User: An aromatic phenylalanine sits in a loop of this site on the S1 motif domain of Magnetococcus marinus polyribonucleotide nucleotidyltransferase. How does a nanobody meet it?

Target: GQVYEGKVVRITDFGAFVNILPNKDGLVHISQLANRRVQNVTDVVKEGDVVTVKVLDVDRQGRVKLTMK

Starting nanobody: DVQLVESGGGLVQPGGSLRLSCAASGRTISDYVVGWFRQAPGKEREFVVAIVLDYAFYDAVSLEGRFTISRDNAKNTVYLQINSLRPEDTAVYYCASVDIWKKTGSLRDESYYYWGQGTLVTVSS

Here is the predicted structure of the unmutated complex.
């Protein structure tokens, strides 16, 4: 559960990639963007936004899963 | 270095069911986008569904009720359960994958790195 302020660097159909530290990005899956069903990622965030995220998990390659909930 | 092999296709009657498998080797695909595409005779290949982590993304709401995608990480395999088969579901079904961090564009486009050979589903009328 570490909390970061990160910058949205890439938008996809399934979520947003957010830079949280130098050379470290995490993924906010679309299900983690809000406490409601989100139809489109761009309804909640856009590239360049600064967002508050919490770490859910880190995979074996050190890739970080994030939440905005 | 990921190899994908589809299986489970065959000849079925309308209303029948099939479970397609996409078995991966070479690398664990739990952190990959895995999508299913299909190509009917004389038509362009079209997106059906993808799974990203634990969530499914269907081409259309109508498919969501008949198609169910799932993943078994222990077997490194993604499944596509197809129920209530219709003649228009006749096609070669392809699975495709790409590292979740490398996927570009829409899930619907064919910017996937690894593709299987396809498995034929024929729904007789």
């Amino acid at each position: 559960g570490q909390v970061y302020e990160g910058k949205v660097v890439r938008i996809t159909d399934f979520g947003a990639f957010v830079n949280i530290l130098p050379n470290k990005d995490g993924l906010v899956h679309i299900s983690q963007l809000a406490n409601r069903r989100v139809q489109n990622v761009t309804d909640v965030v856009k590239e360049g936004d600064v967002v508050t995220v919490k770490v859910l998990d880190v995979d074996r390659q050190g890739r970080v899963k994030l939440t905005m909930k | 270095d990921v190899q994908l092999v589809e299986s489970g296709g065959g000849l079925v009657q309308p209303g029948g069911s099939l479970r397609l498998s996409c078995a991966a080797s070479g690398r664990t695909i739990s952190d990959y986008v895995v999508g299913w595409f299909r190509q009917a005779p004389g038509k362009e290949r079209e997106f059906v569904v993808a799974i990203v982590l634990d969530y499914a993304f269907y081409d259309a709401v109508s498919l969501e009720g008949r198609f169910t995608i799932s993943r078994d990480n222990a077997k490194n395999t993604v499944y596509l359960q197809i129920n209530s088969l219709r003649p228009e579901d006749t096609a070669v079904y392809y699975c495709a994958s790409v590292d979740i961090w490398k996927k570009t564009g829409s899930l619907r486009d064919e910017s996937y790195y690894y593709w299987g050979q396809g498995t034929l589903v024929t729904v007789s009328s």

Model: Every structure and outcome here is a computed prediction, not a laboratory finding. Numbering runs sequentially along each chain, and replacements are always in the binder.

That residue is the target's Phe14, surrounded by binder Val52 and Phe57 from CDR2 and Ile100, Lys103 and Leu107 from CDR3. Nearby, binder Trp101 lies against target Phe17, Leu27 and Arg63. This design is our initial baseline.

User: How do L53W and L107F alter recognition of the target?

Model: Predicted recognition worsens greatly. In the baseline, Leu53 rests on target His29, and Leu107 on target Asp13 and Phe14. Both become bulkier aromatics, but the candidate has no reliable pose to show what goes wrong.

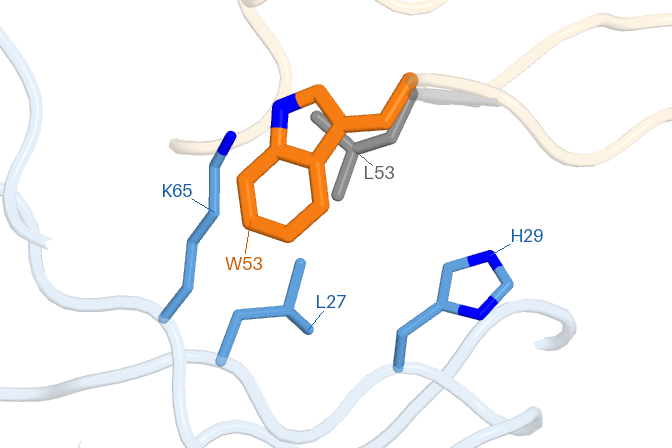
L53W, overlaid on the earlier design's pose near target Leu27, His29 and Lys65, with the old side chain gray, the new orange and target residues blue. The close-ups each come from a single predicted structure, whose polar contacts are dashed; a bond that most other predictions lack is treated as absent in the text.

User: Claim: a candidate with I29L and L107F binds about as well as the baseline. True or false?

Model: False; predicted binding is much worse. Ile29, in CDR1, has no lasting target contact, so its isomer could act through loop shape. With no dependable placement, its effect cannot be separated from that of Phe107.

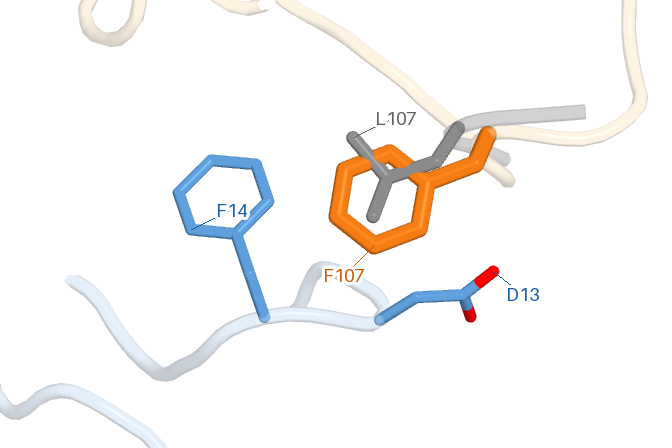
L107F beside target Asp13 and Phe14.

User: Quick check on R27T with L107K: gain, loss or wash?

Model: A large predicted loss. Binder Arg27 only grazes target Gln61. Lysine at 107 could in principle pair with target Asp13, but it also brings charge beside the nonpolar Phe14. No convincing complex emerges to test either idea.

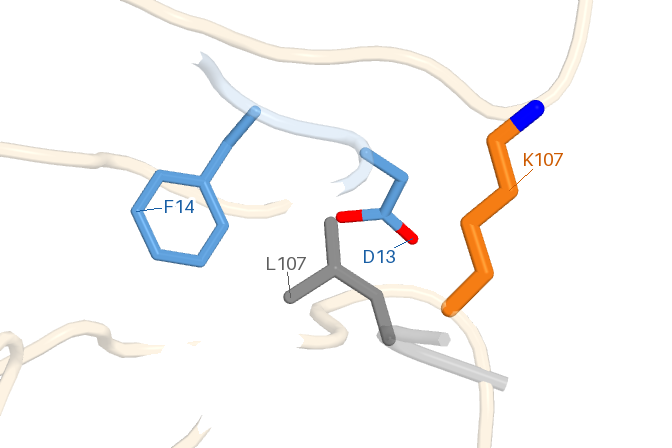
L107K beside target Asp13 and Phe14.

User: Would one anticipate weaker binding from L53W, K103F, L107F and Y112N together?

Model: No, much stronger binding is predicted, and this becomes the baseline. Trp53 reaches beyond target His29 to Leu27 and Lys65. Phe103 keeps the backbone hydrogen bond to target Arg10 and the packing on Phe14, and adds Thr12. Phe107 retains leucine's contacts, while position 112 stays off the interface. Binder Trp101 also gains target Val64, and binder Gly105 forms a backbone hydrogen bond with Asp13.

Since L53W and L107F lose as a pair, the difference lies with K103F, Y112N or both, in this combination. Plausibly an uncharged ring suits the surface by Phe14 better than lysine does.

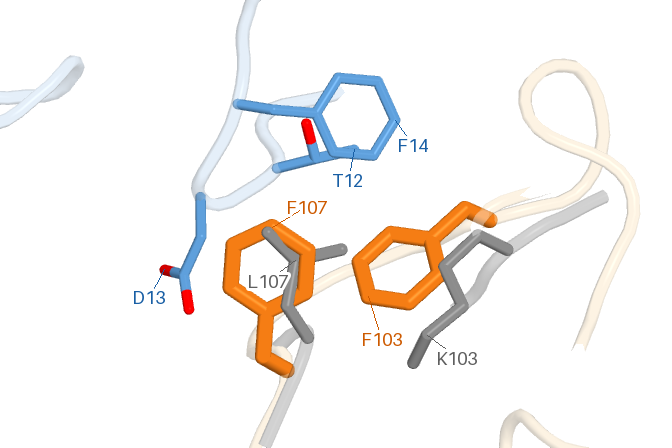
K103F and L107F with target Thr12, Asp13 and Phe14.

User: Do D31N, Y55G, W101Y and G105L make the association less stable?

Model: Yes, far less stable in the prediction, with no trustworthy pose. Binder Asp31 gives up its charge near target Asp59, and glycine removes the Tyr55 ring from target His29 and Ser31. Tyrosine may cover less of Trp101's broad patch, and leucine may crowd the backbone contact at 105. No single cause stands out.

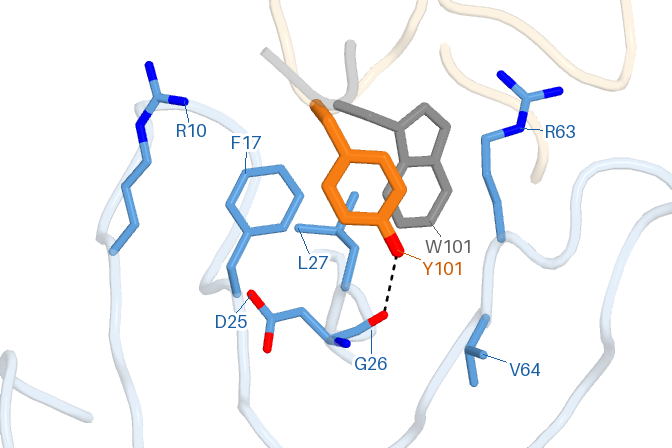
W101Y among target Arg10, Phe17, Leu27, Arg63 and Val64.

User: What's the binding verdict on V52I, Y55G, I100Y and F107L?

Model: Unfavorable: much weaker predicted binding. Binder positions 52, 100 and 107 all touch target Phe14, and here two grow while one shrinks. That may disturb the fit, as may losing Tyr55, but the new contacts are unresolved.

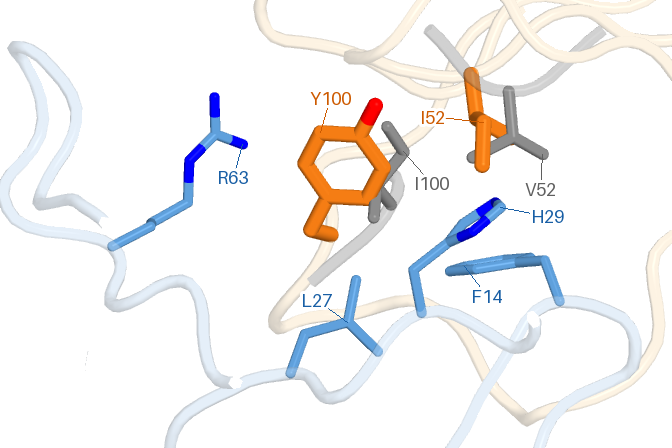
I100Y and V52I near target Phe14, Leu27, His29 and Arg63.

User: What do D31T and R108Y do to recognition?

Model: It is predicted to worsen sharply. Threonine removes a like charge near target Asp59 and only brushes Arg63. Tyr108 loses arginine's faint contact with target Asp13. These small shifts hardly explain the drop, though both discarded charges may help attract the target.

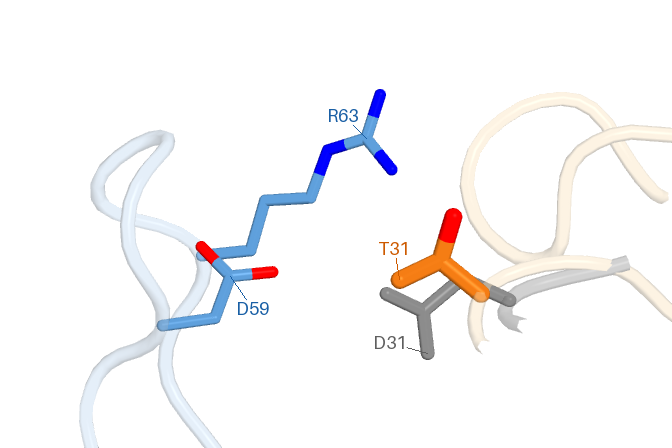
D31T near target Asp59 and Arg63.

User: True or false: F103W with T104N binds about like the baseline?

Model: False; the model expects far poorer binding and settles on no pose. Phe103 fits against target Thr12 and Phe14, where tryptophan may be too large. Thr104 only skims target Arg10 and Thr12, yet asparagine could alter the loop there.

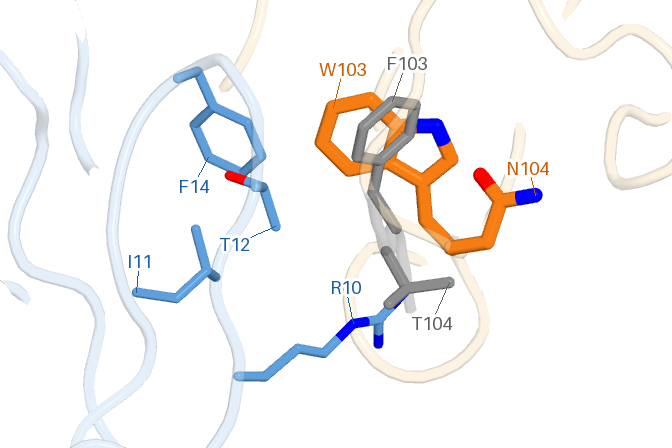
F103W and T104N by target Arg10, Ile11, Thr12 and Phe14.

User: D99G, F103L, T104L and G105Y: gain, loss or wash?

Model: A heavy predicted loss. Binder Asp99 can no longer form its salt bridge with target Arg63, position 103 loses its ring, and 104 and 105 gain bulk where CDR3 meets the target backbone. Without a credible pose, blame cannot be divided.

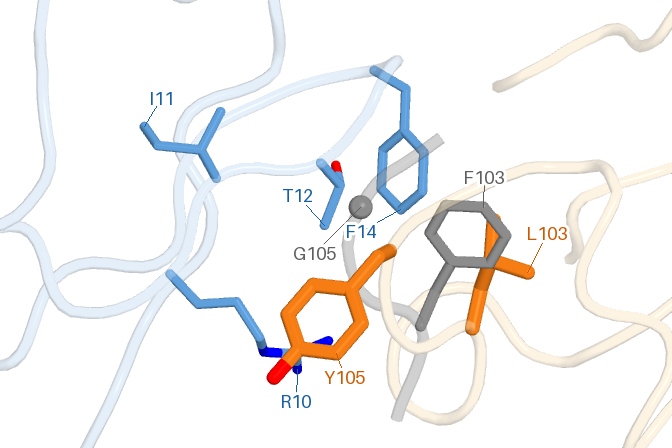
F103L and G105Y by target Arg10, Ile11, Thr12 and Phe14.

User: Should Y55F, D99E, I100L and F103L be expected to weaken binding?

Model: Yes, the prediction is much weaker, with placement uncertain. Each looks mild, but together they drop a hydroxyl near target Ser31, lengthen the acid facing Arg63 and reshape two side chains on Phe14. Similar chemistry apparently does not guarantee a similar fit.

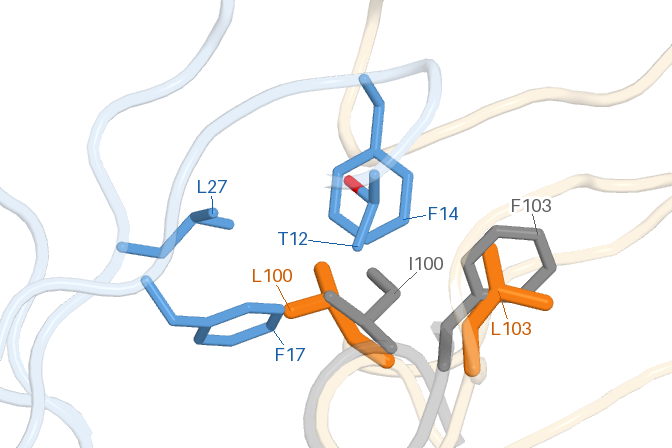
F103L and I100L near target Thr12, Phe14, Phe17 and Leu27.

User: Is the association less stable with D31E and F107P?

Model: Yes, predicted stability falls steeply and the pose is undetermined. Glutamate keeps a negative charge near target Asp59. Proline removes the ring from target Phe14 and has no backbone NH, which could cost position 107 its hydrogen bond to Asp13.

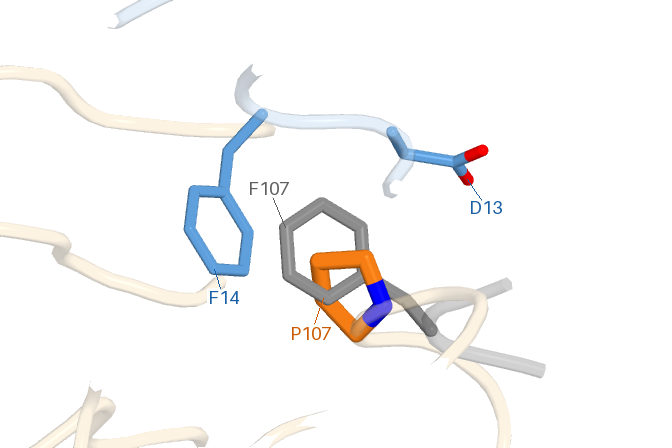
F107P beside target Asp13 and Phe14.

User: And the verdict on V52I with F57Y?

Model: Strongly unfavorable for predicted binding. Val52 touches target Phe14, and Phe57 touches both Phe14 and Ile30. An added methyl and hydroxyl may overfill this nonpolar spot, although no firm pose confirms it.

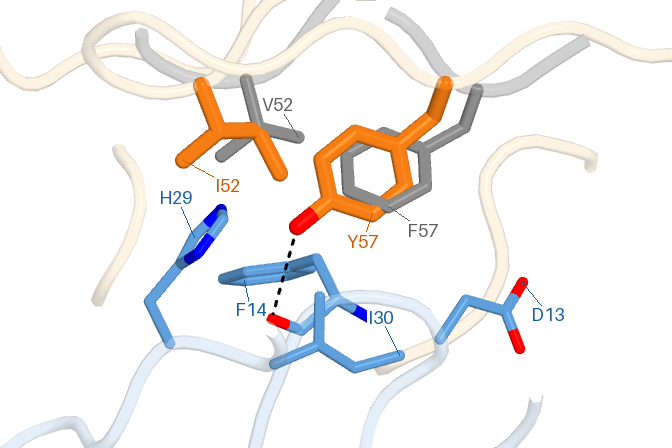
F57Y and V52I near target Asp13, Phe14, His29 and Ile30.

User: How does recognition respond to Y55L and T104S?

Model: Predicted recognition is much worse. Leu55 still meets target His29 but no longer Ser31, while Ser104 settles against target Arg10. Tyrosine's longer reach may matter, though the pair does not isolate it.

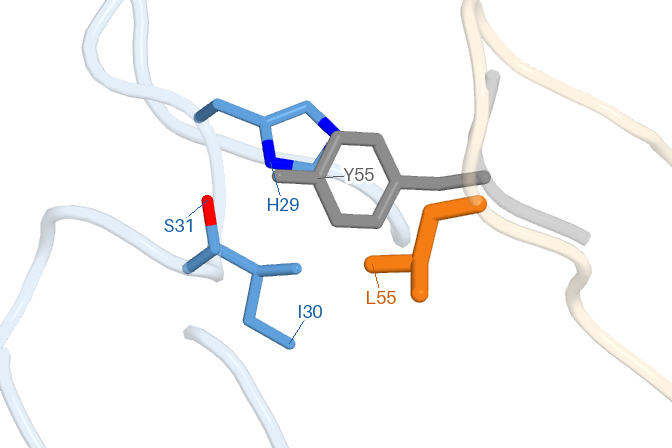
Y55L with target His29, Ile30 and Ser31.

User: Claim: F103Y with T104M leaves binding about equal. True or false?

Model: False; it is computed to be far weaker, with no assured pose. Tyrosine adds a polar tip to the ring lying on target Thr12 and Phe14, and methionine puts a long, unbranched chain near Arg10. Either could unsettle CDR3.

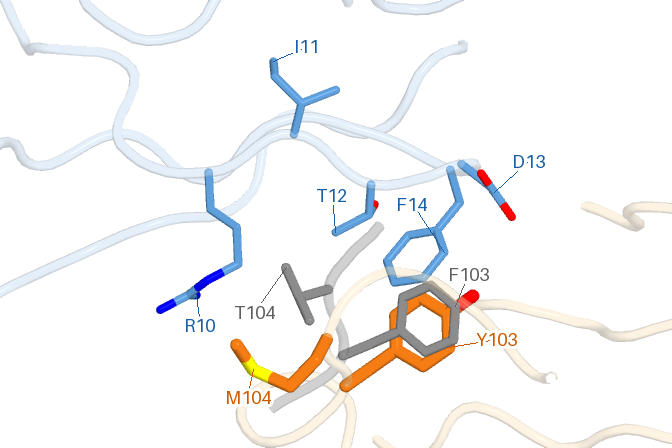
F103Y and T104M along target Arg10 through Phe14.

User: Gain, loss or wash for Y32H, Y55F, Y58D and F107L?

Model: A big predicted loss. Phe55 keeps target His29 but loses Ser31, as leucine does, suggesting a role for tyrosine's hydroxyl. Leu107 preserves its contacts, and positions 32 and 58 make no steady ones. Elsewhere, binder Trp101 loses target Val64 and binder Gly105 loses its bond to Asp13, so CDR3 may sit less snugly.

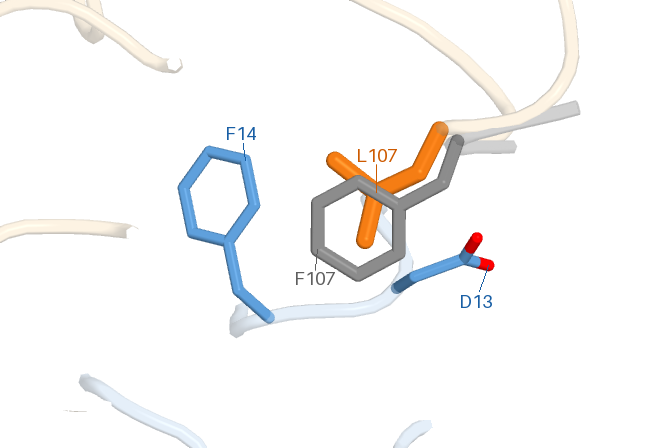
F107L beside target Asp13 and Phe14.

User: Would one anticipate weaker binding with D54S and V98G?

Model: No, far better binding is predicted, and this becomes the baseline. Neither position steadily touches the target before or after, so direct contacts do not explain it. Removing a CDR2 charge or loosening the base of CDR3 may let the loops settle differently. The gain comes even though binder Asp99 loses its salt bridge to target Arg63 and binder Trp101 leaves Gly26.

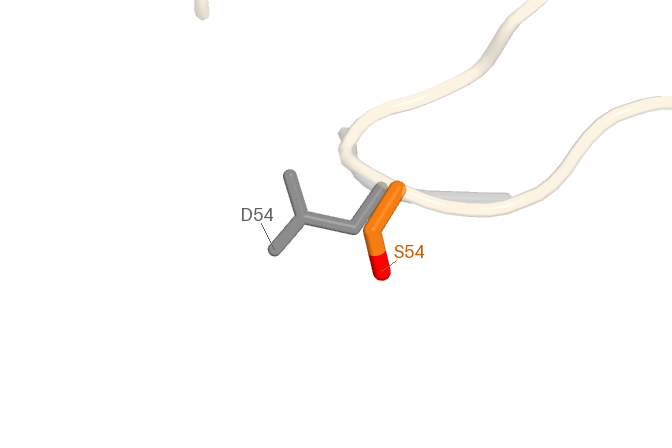
D54S, with no target residue close enough to be drawn.

User: Which design comes out best overall?

Model: That last candidate, carrying L53W, D54S, V98G, K103F, L107F and Y112N. Its modelled interface is confident, and it is predicted to bind far better than the start.

Final nanobody: DVQLVESGGGLVQPGGSLRLSCAASGRTISDYVVGWFRQAPGKEREFVVAIVWSYAFYDAVSLEGRFTISRDNAKNTVYLQINSLRPEDTAVYYCASGDIWKFTGSFRDESNYYWGQGTLVTVSS

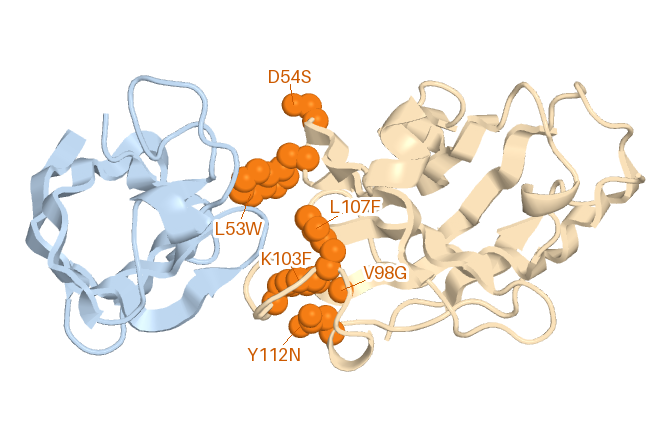
The final complex, with the target pale blue, the binder pale orange and side chains that differ from the start as orange spheres.

User: So what does this target want from a binder?

Model: The predictions favor a nonpolar collar around target Phe14: binder Val33, Val52 and Ile100, with phenylalanines at 57, 103 and 107. They favor broad rings alongside it: Trp101 over target Phe17, Leu27, Arg63, Val64 and Lys65, Trp53 over Leu27, His29 and Lys65, and Tyr55 spanning His29 and Ser31.

Hydrogen bonds align CDR3. The backbones of binder 101 and 103 bind target Arg10, Gly105 pairs with Ile11 and Asp13, and Ser106 and the backbone of 107 hold Asp13. Binder Asp31 now supplies the salt bridge to target Arg63, despite the nearby Asp59. Off the interface, the small Ser54 and Gly98 are favored as a pair.

The predictions argue against resizing that collar, trimming Tyr55, adding bulk at 104 or 105, and placing lysine or proline at 107. Every candidate combines replacements, so these preferences are inferences that depend on context: Trp53 and Phe107 lose as a pair, yet both belong to the best design.